A site made of loops rich in glycine and alanine offers a binder few large side chains to grip. Much of it is bare backbone, whose polar groups must give up water when covered, with charged side chains scattered alongside. This was the problem posed by the target, a pentapeptide repeat-containing protein from the Terrabacteria group.

Target sequence: MAEGKTIRGHRLEPHANCAGAMLDHALLGGANLYSIDLRDASLTEANLAGAYLAEAHLAGTNLTGANLSGANLSGADLRGAKLVGADLTSANLRRANLSGARTGGANFAGARYCKTQMPDSRINDADC

Starting minibinder, 63 residues: SEEEEKELEEFRKDLKSIAPRIKKLLKKKSPEEVFNENSGFESPKEKEIFKNFILELEKELKQ

Here is the predicted structure of the unmutated complex.
């Protein structure tokens, strides 16, 4: 069952096309955002704690300072995303692609990796 | 290079935008702990910038 939320005219639900959306500070904790398209969107300081972002398209997304603790990012495309200072504690990053992501200041404690492409493009299989 | 310097300046701006969160961490943890837990996968130059930023924020908290 899709669970939708409308923020600044964007319907945020599974499979939605929200590319380029300006969603800074959005409150999306626990939201079901399976396979959402947020390419090149801005989500600075957004609350995405526990969000279900499996297979999400997050290339180029600005997530500076975002709370992604406990989020499910399995299979997500995060190529070139800005994760500066983001909280990714306990996030599921299995099969996620972080190639070219900017991660300075981010917290990855407890994050899980299997077939995960790291910012330098090496594969991290630590939690297979 | 000019591209590298632009990227580093953008990083400094991004760090400033999250200063309140880093200050909150420093109330409970040492600068070394904050750095080690939140360093991500940055370059040597970014590591230096982040370390100095943390120390500056610690000084602000001790005033």
């Amino acid at each position: 069952m899709a669970e939708g939320k409308t923020i600044r005219g964007h319907r945020l639900e599974p499979h939605a096309n929200c590319a380029g959306a300006m969603l800074d500070h959005a409150l999306l904790g626990g939201a079901n955002l399976y396979s959402i398209d947020l390419r090149d969107a801005s989500l600075t300081e957004a609350n995405l704690a526990g969000a279900y972002l499996a297979e999400a398209h997050l290339a180029g997304t600005n997530l500076t300072g975002a709370n992604l603790s406990g989020a499910n990012l399995s299979g997500a495309d995060l190529r070139g995303a800005k994760l500066v200072g983001a909280d990714l504690t306990s996030a599921n990053l299995r099969r996620a692609n972080l190639s070219g992501a900017r991660t300075g200041g981010a917290n990855f404690a407890g994050a899980r990796y299997c077939k995960t492409q790291m910012p330098d493009s090496r594969i991290n299989d630590a939690d297979c | 290079s000019e591209e590298e310097e632009k990227e580093l300046e953008e990083f400094r701006k991004d760090l400033k935008s999250i200063a309140p969160r880093i200050k909150k961490l420093l109330k409970k943890k040492s600068p070394e702990e904050v750095f080690n837990e939140n360093s991500g996968f940055e370059s040597p130059k970014e590591k230096e910038i982040f370390k100095n930023f943390i120390l500056e924020l610690e000084k602000e908290l001790k005033q």

All structures and binding effects described here were computed, not measured. Each variant was built on the running best, and swaps were carried forward only where stated.

## Variant 1: Phe41

In silico, swapping binder phenylalanine 41 to valine lowered affinity relative to the starting design. From the binder's loop, the ring had rested against target Phe108, Met118 and Pro119. Valine may have been too short for that hydrophobic patch, though no reliable pose emerged to show it.

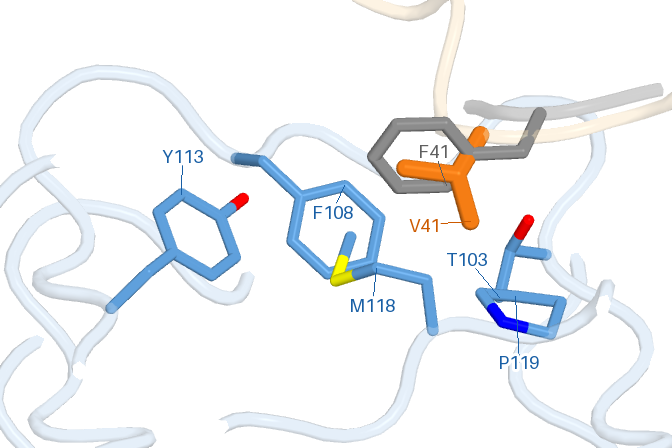
Phenylalanine 41 (gray) to valine (orange), with target Phe108, Met118 and Pro119 in blue. These views use one predicted model apiece and draw its polar contacts as dashes; the text goes by what most predictions agree on, which may be fewer bonds.

## Variant 2: Glu42

The glutamate 42 to asparagine mutant was predicted to bind about as well as the running best. This loop residue traded packing against target Gly104 for a hydrogen bond to its backbone, while binder Glu7 lost its salt bridge to target Arg102. The changes may have cancelled.

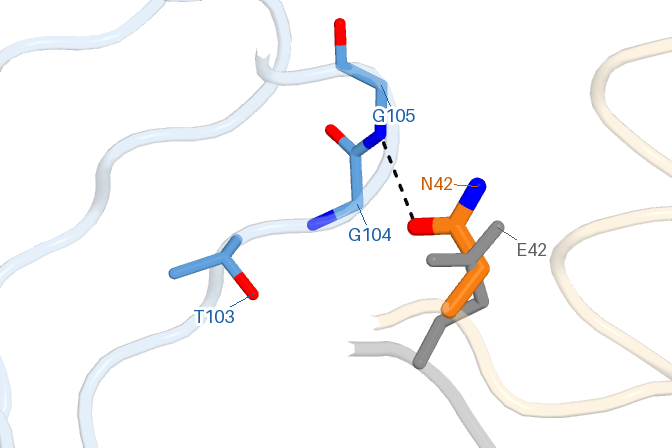
Glutamate 42 to asparagine, beside target Thr103, Gly104 and Gly105.

## Variant 3: Glu10 and Ile18

Swapping glutamate 10 to glutamine and isoleucine 18 to tyrosine reduced predicted affinity. In helix 1, Glu10 had paired with target Lys82, and Ile18 had grazed target Thr64, Gly65, Val84 and Gly85. The variant could not be placed reliably, and neither swap could be blamed alone.

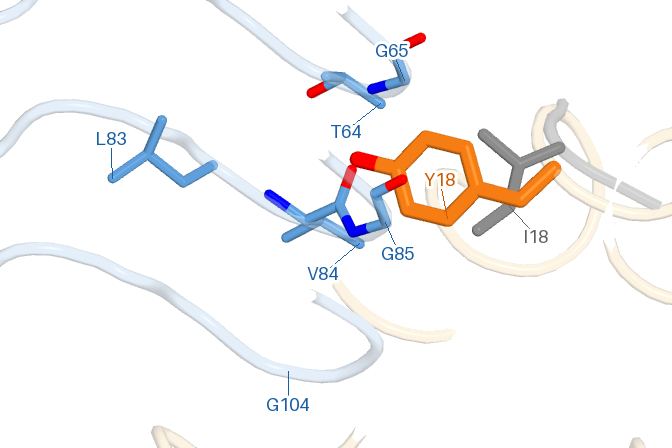
Isoleucine 18 to tyrosine, overlaid on the earlier pose near target Thr64, Gly65, Val84 and Gly85.

## Variant 4: Glu42

The glutamate 42 to glutamine variant's computed affinity improved, making it the running best. Instead of leaning on target Gly104, Gln42 hydrogen-bonded to the backbone of target Ala101 and Thr103. Its amide can donate hydrogen bonds, unlike glutamate's carboxylate, and reaches farther than asparagine's, which may explain the gain. Binder Ile18 also settled against target Glu45 and Gly65, while binder Phe41 left target Phe108 and Met118.

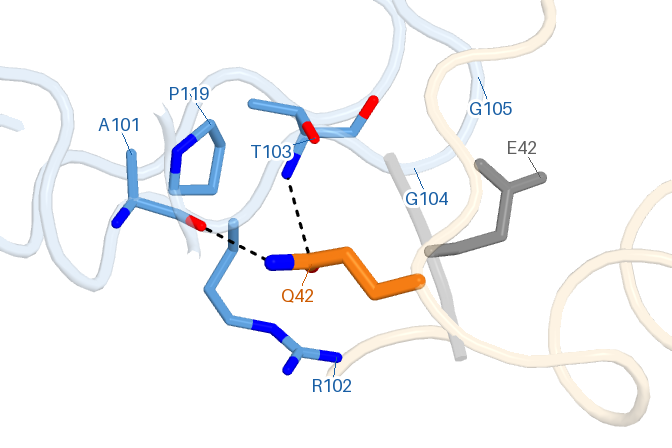
Glutamate 42 to glutamine, with target Ala101, Thr103 and Gly104.

## Variant 5: Glu46

The glutamate 46 to tyrosine mutant was expected to bind far less avidly than the running best. Glu46, in helix 3, had formed a salt bridge with target Arg102. A neutral ring could not replace that charge pairing, a plausible cause, although the new pose was uncertain.

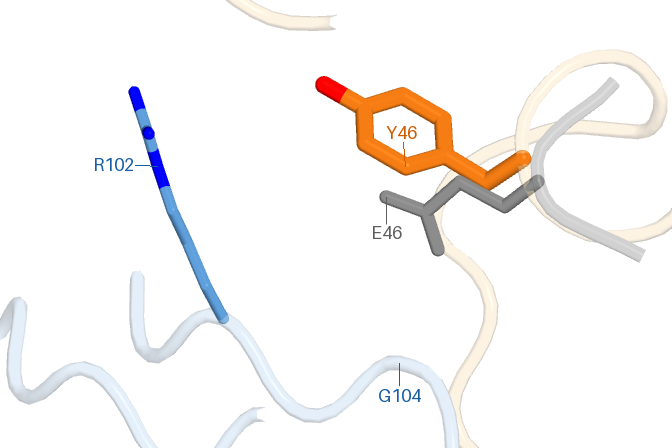
Glutamate 46 to tyrosine, near target Arg102 and Gly104.

## Variant 6: Ile18

The isoleucine 18 to methionine swap sharply reduced modelled affinity. Ile18 had fitted against target Glu45, Thr64 and Gly65, and no dependable pose survived the change. A compact, branched side chain probably suited this surface better than a long, flexible one.

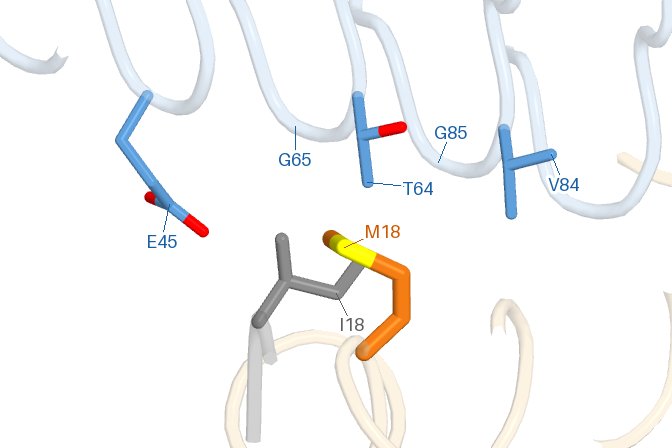
Isoleucine 18 to methionine, with target Glu45, Thr64 and Gly65.

## Variant 7: Gly40

In silico, the glycine 40 to serine variant's affinity declined relative to the running best. The loop glycine had bonded through its backbone to target Thr103 and Gly104. Serine bonded to both, and also engaged target Gly105 and Phe108, while binder Ile18 slipped off target Glu45. The local contacts did not explain the decline; perhaps the loop needed glycine's conformational freedom.

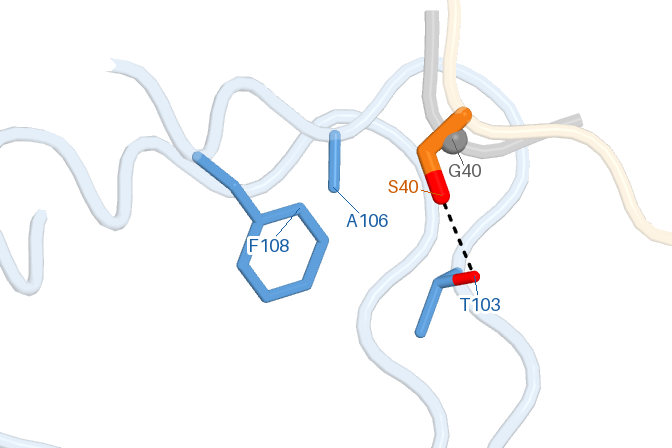
Glycine 40 to serine, among target Thr103, Ala106 and Phe108.

## Variant 8: Arg21

The arginine 21 to histidine mutant was predicted to bind much as the running best did. From helix 1, Arg21 had touched target Gly65 and hydrogen-bonded to the backbone of target Gly85. Histidine only brushed Gly85, and binder Glu46 lost its salt bridge, so the contacts left the tie unexplained.

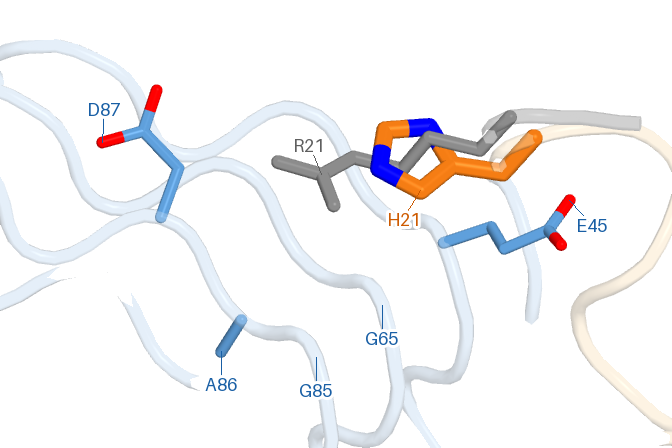
Arginine 21 to histidine, near target Gly65 and Gly85.

## Variant 9: Arg21

The arginine 21 to lysine swap enhanced predicted affinity and was kept. Lys21 hydrogen-bonded to the backbone of target Gly65 as well as Gly85, suggesting that its compact ammonium group could bridge the carbonyls of neighbouring loops. Binder Phe41 also regained target Phe108 and Met118.

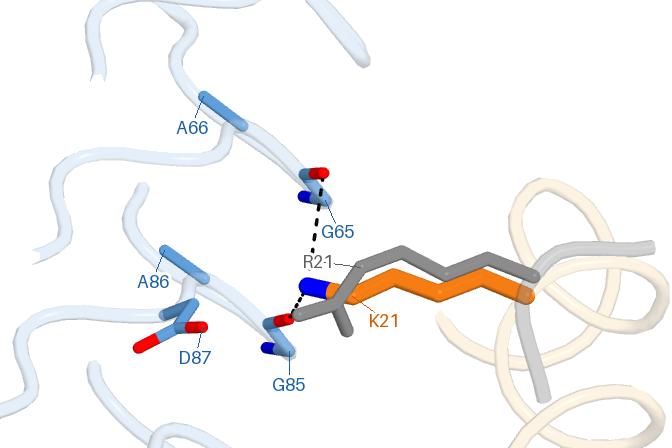
Arginine 21 to lysine, with target Gly65, Gly85 and Asp87.

## Variant 10: Phe41

The phenylalanine 41 to serine variant's computed affinity fell far below that of the running best. Serine kept the backbone hydrogen bond to target Thr103 and the contact with Pro119, but lost target Phe108 and Met118. Together with the valine result, this suggested a need for hydrophobic bulk.

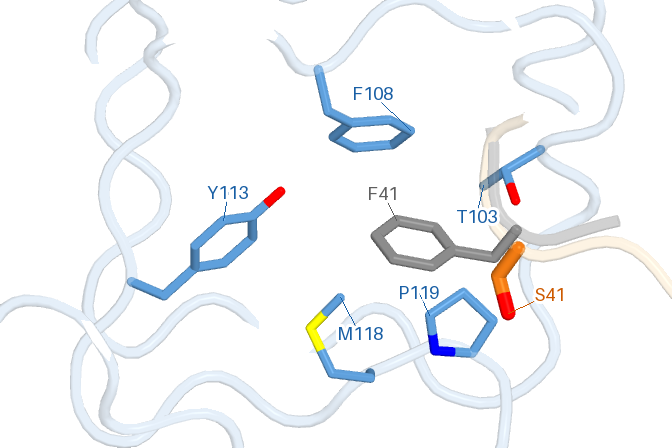
Phenylalanine 41 to serine, facing target Phe108, Met118 and Pro119.

## Variant 11: Glu10

The glutamate 10 to arginine mutant was expected to bind less avidly than the running best. The salt bridge to target Lys82 disappeared, and Arg10 only skimmed target Arg102. Repulsion from those positive residues was a likely cost.

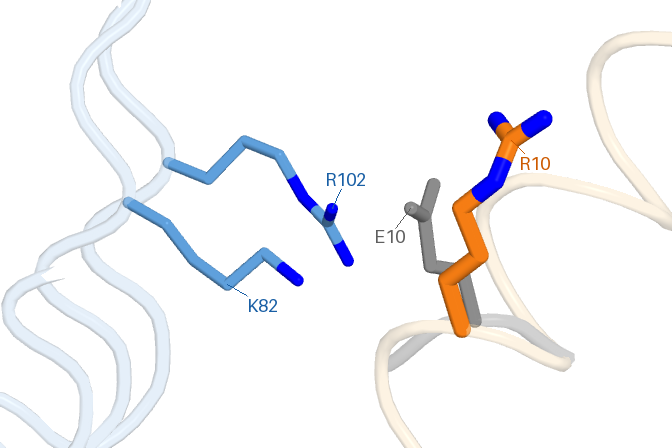
Glutamate 10 to arginine, near target Lys82 and Arg102.

## Variant 12: Lys21

Swapping lysine 21 to glutamate reduced modelled affinity. The hydrogen bonds to target Gly65 and Gly85 vanished, with no lasting contact in their place. Since histidine had been tolerated with little contact, negative charge near backbone carbonyls may have added to the penalty.

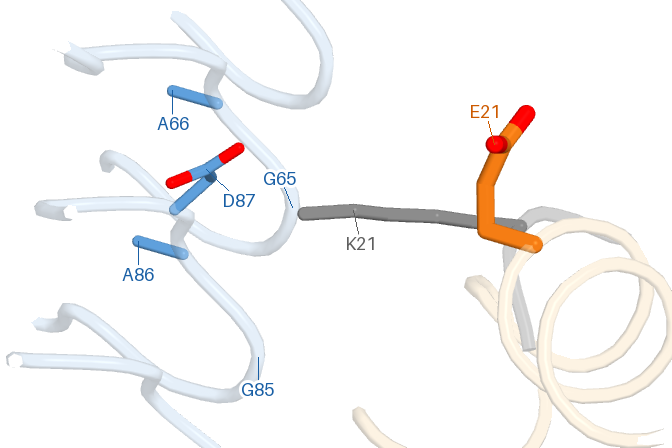
Lysine 21 to glutamate, with target Gly65, Gly85 and Asp87.

## Variant 13: Phe11 and Asp14

With phenylalanine 11 to serine and aspartate 14 to histidine, computed affinity dropped steeply from the running best. Both helix 1 residues had covered target Val84, with Phe11 also touching target Gly104 and Asp14 forming a salt bridge to target Lys82. No trustworthy pose remained, and the costs of removing the ring and the charge could not be separated.

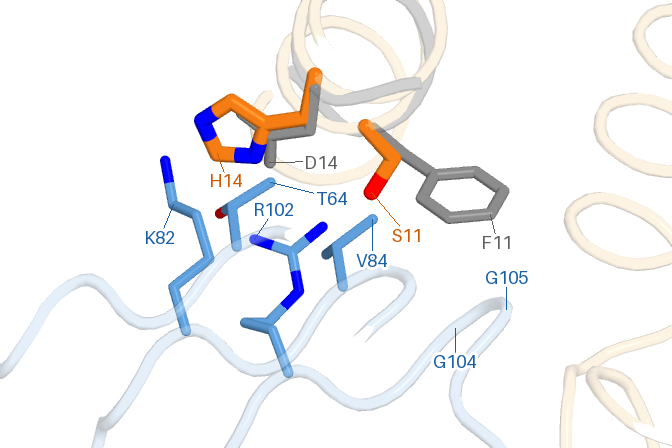
Phenylalanine 11 to serine and aspartate 14 to histidine, overlaid on the earlier pose by target Lys82, Val84 and Gly104.

## Variant 14: Glu10

The glutamate 10 to aspartate mutant was predicted to bind on par with the running best. The shorter acid lost the salt bridge to target Lys82, while binder Ile18 regained target Gly65. That bridge thus seemed dispensable, supporting repulsion as the reason for arginine's penalty.

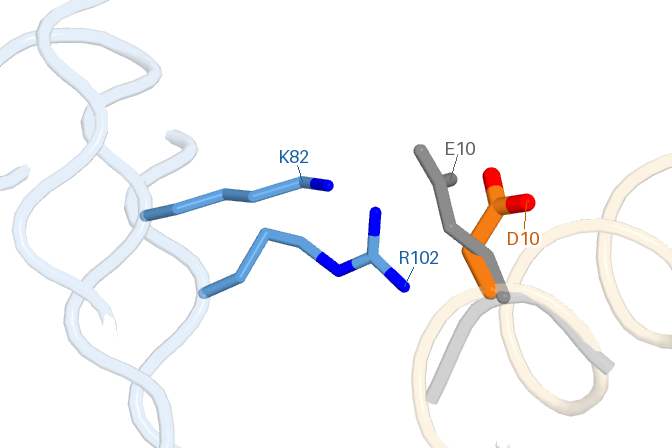
Glutamate 10 to aspartate, near target Lys82 and Arg102.

## Variant 15: Ile18 and Glu37

Swapping isoleucine 18 to valine and glutamate 37 to alanine greatly reduced predicted affinity. Ile18 had lain against target Glu45, Thr64 and Gly85, and the backbone of Glu37, in helix 2, had bonded to target Asn107. The new pose was unresolved, and either swap could have been responsible.

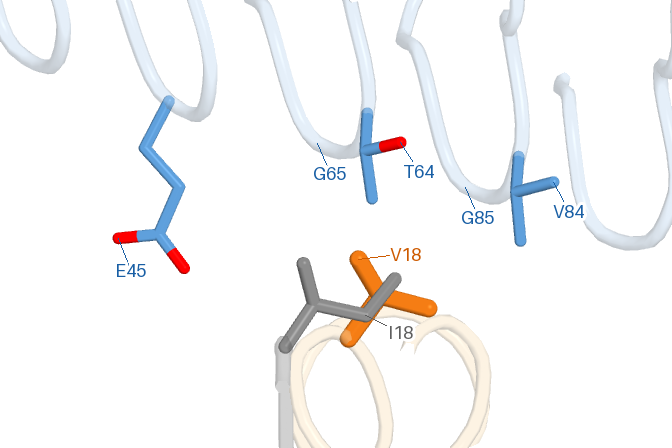
Isoleucine 18 to valine, with target Glu45, Thr64 and Gly85.

## Variant 16: Ile22

In silico, the isoleucine 22 to phenylalanine variant's affinity improved greatly, and it became the running best. Ile22, in helix 1, had made no persistent target contact, whereas the ring reached target Gly85. Glycine leaves its backbone exposed, probably offering a good seat for a flat ring. Nearby hydrogen bonds rearranged, and binder Lys21 lost its bond to target Gly65.

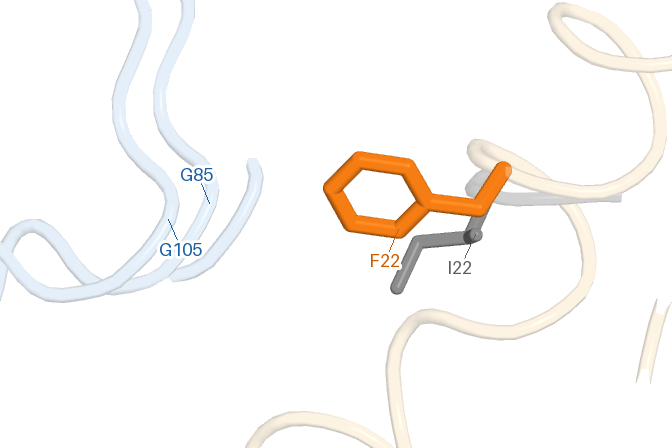
Isoleucine 22 to phenylalanine, with target Gly85 and Gly105.

## Variant 17: Asn38 and Ser39

The mutant combining asparagine 38 to alanine and serine 39 to glycine was expected to bind more avidly than the running best, and both swaps were kept. Ala38 still touched target Gly105 but gave up a hydrogen bond to it and contact with target Ala106. Gly39 retained backbone bonds to both, and binder Lys21 recovered target Gly65. Smaller residues may have let the loop settle, though neither swap was tested alone.

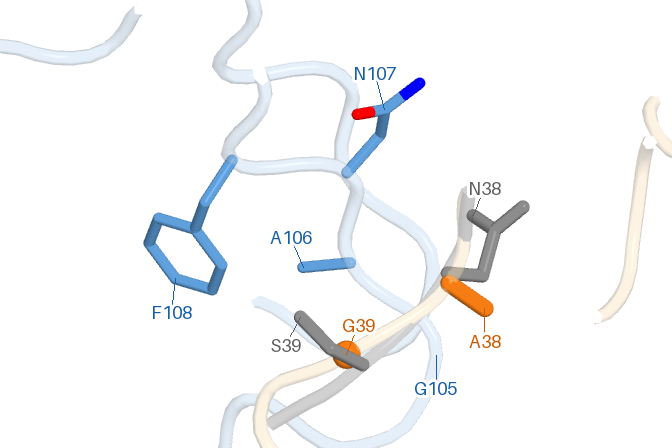
Asparagine 38 to alanine and serine 39 to glycine, beside target Gly105, Ala106 and Asn107.

## What the predictions favored

Variant 17 was the best overall, with predicted binding far stronger than at the start. It carried Lys21, Phe22, Ala38, Gly39 and Gln42.

Final sequence: SEEEEKELEEFRKDLKSIAPKFKKLLKKKSPEEVFNEAGGFQSPKEKEIFKNFILELEKELKQ

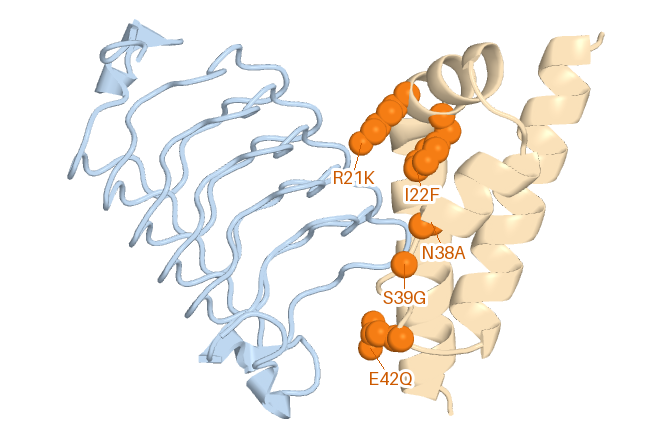
The final complex, with the target pale blue, the binder pale orange and side chains that differ from the start as orange spheres.

The predictions favored a helix that covered the target's Gly65, Val84 and Gly85 with hydrophobic side chains: binder Phe11, Leu15, a branched Ile18 and an aromatic Phe22. Alongside them, binder Lys21 donated hydrogen bonds to exposed target backbone, while binder Asp14 and Glu46 supplied acids for target Lys82 and Arg102.

In the binder's loop, they favored small residues at 38 to 40, lying along target Thr103 to Ala106, followed by a large hydrophobe at 41 and glutamine at 42. The partners of those two shifted between models, with Phe41 ending on target Gly104 and Gly105, and Gln42 on target Arg102.

They disfavored shrinking binder Phe41, placing methionine at 18, serine at 40 or tyrosine at 46, reversing the charge at 10 or 21, and replacing Phe11 and Asp14 together.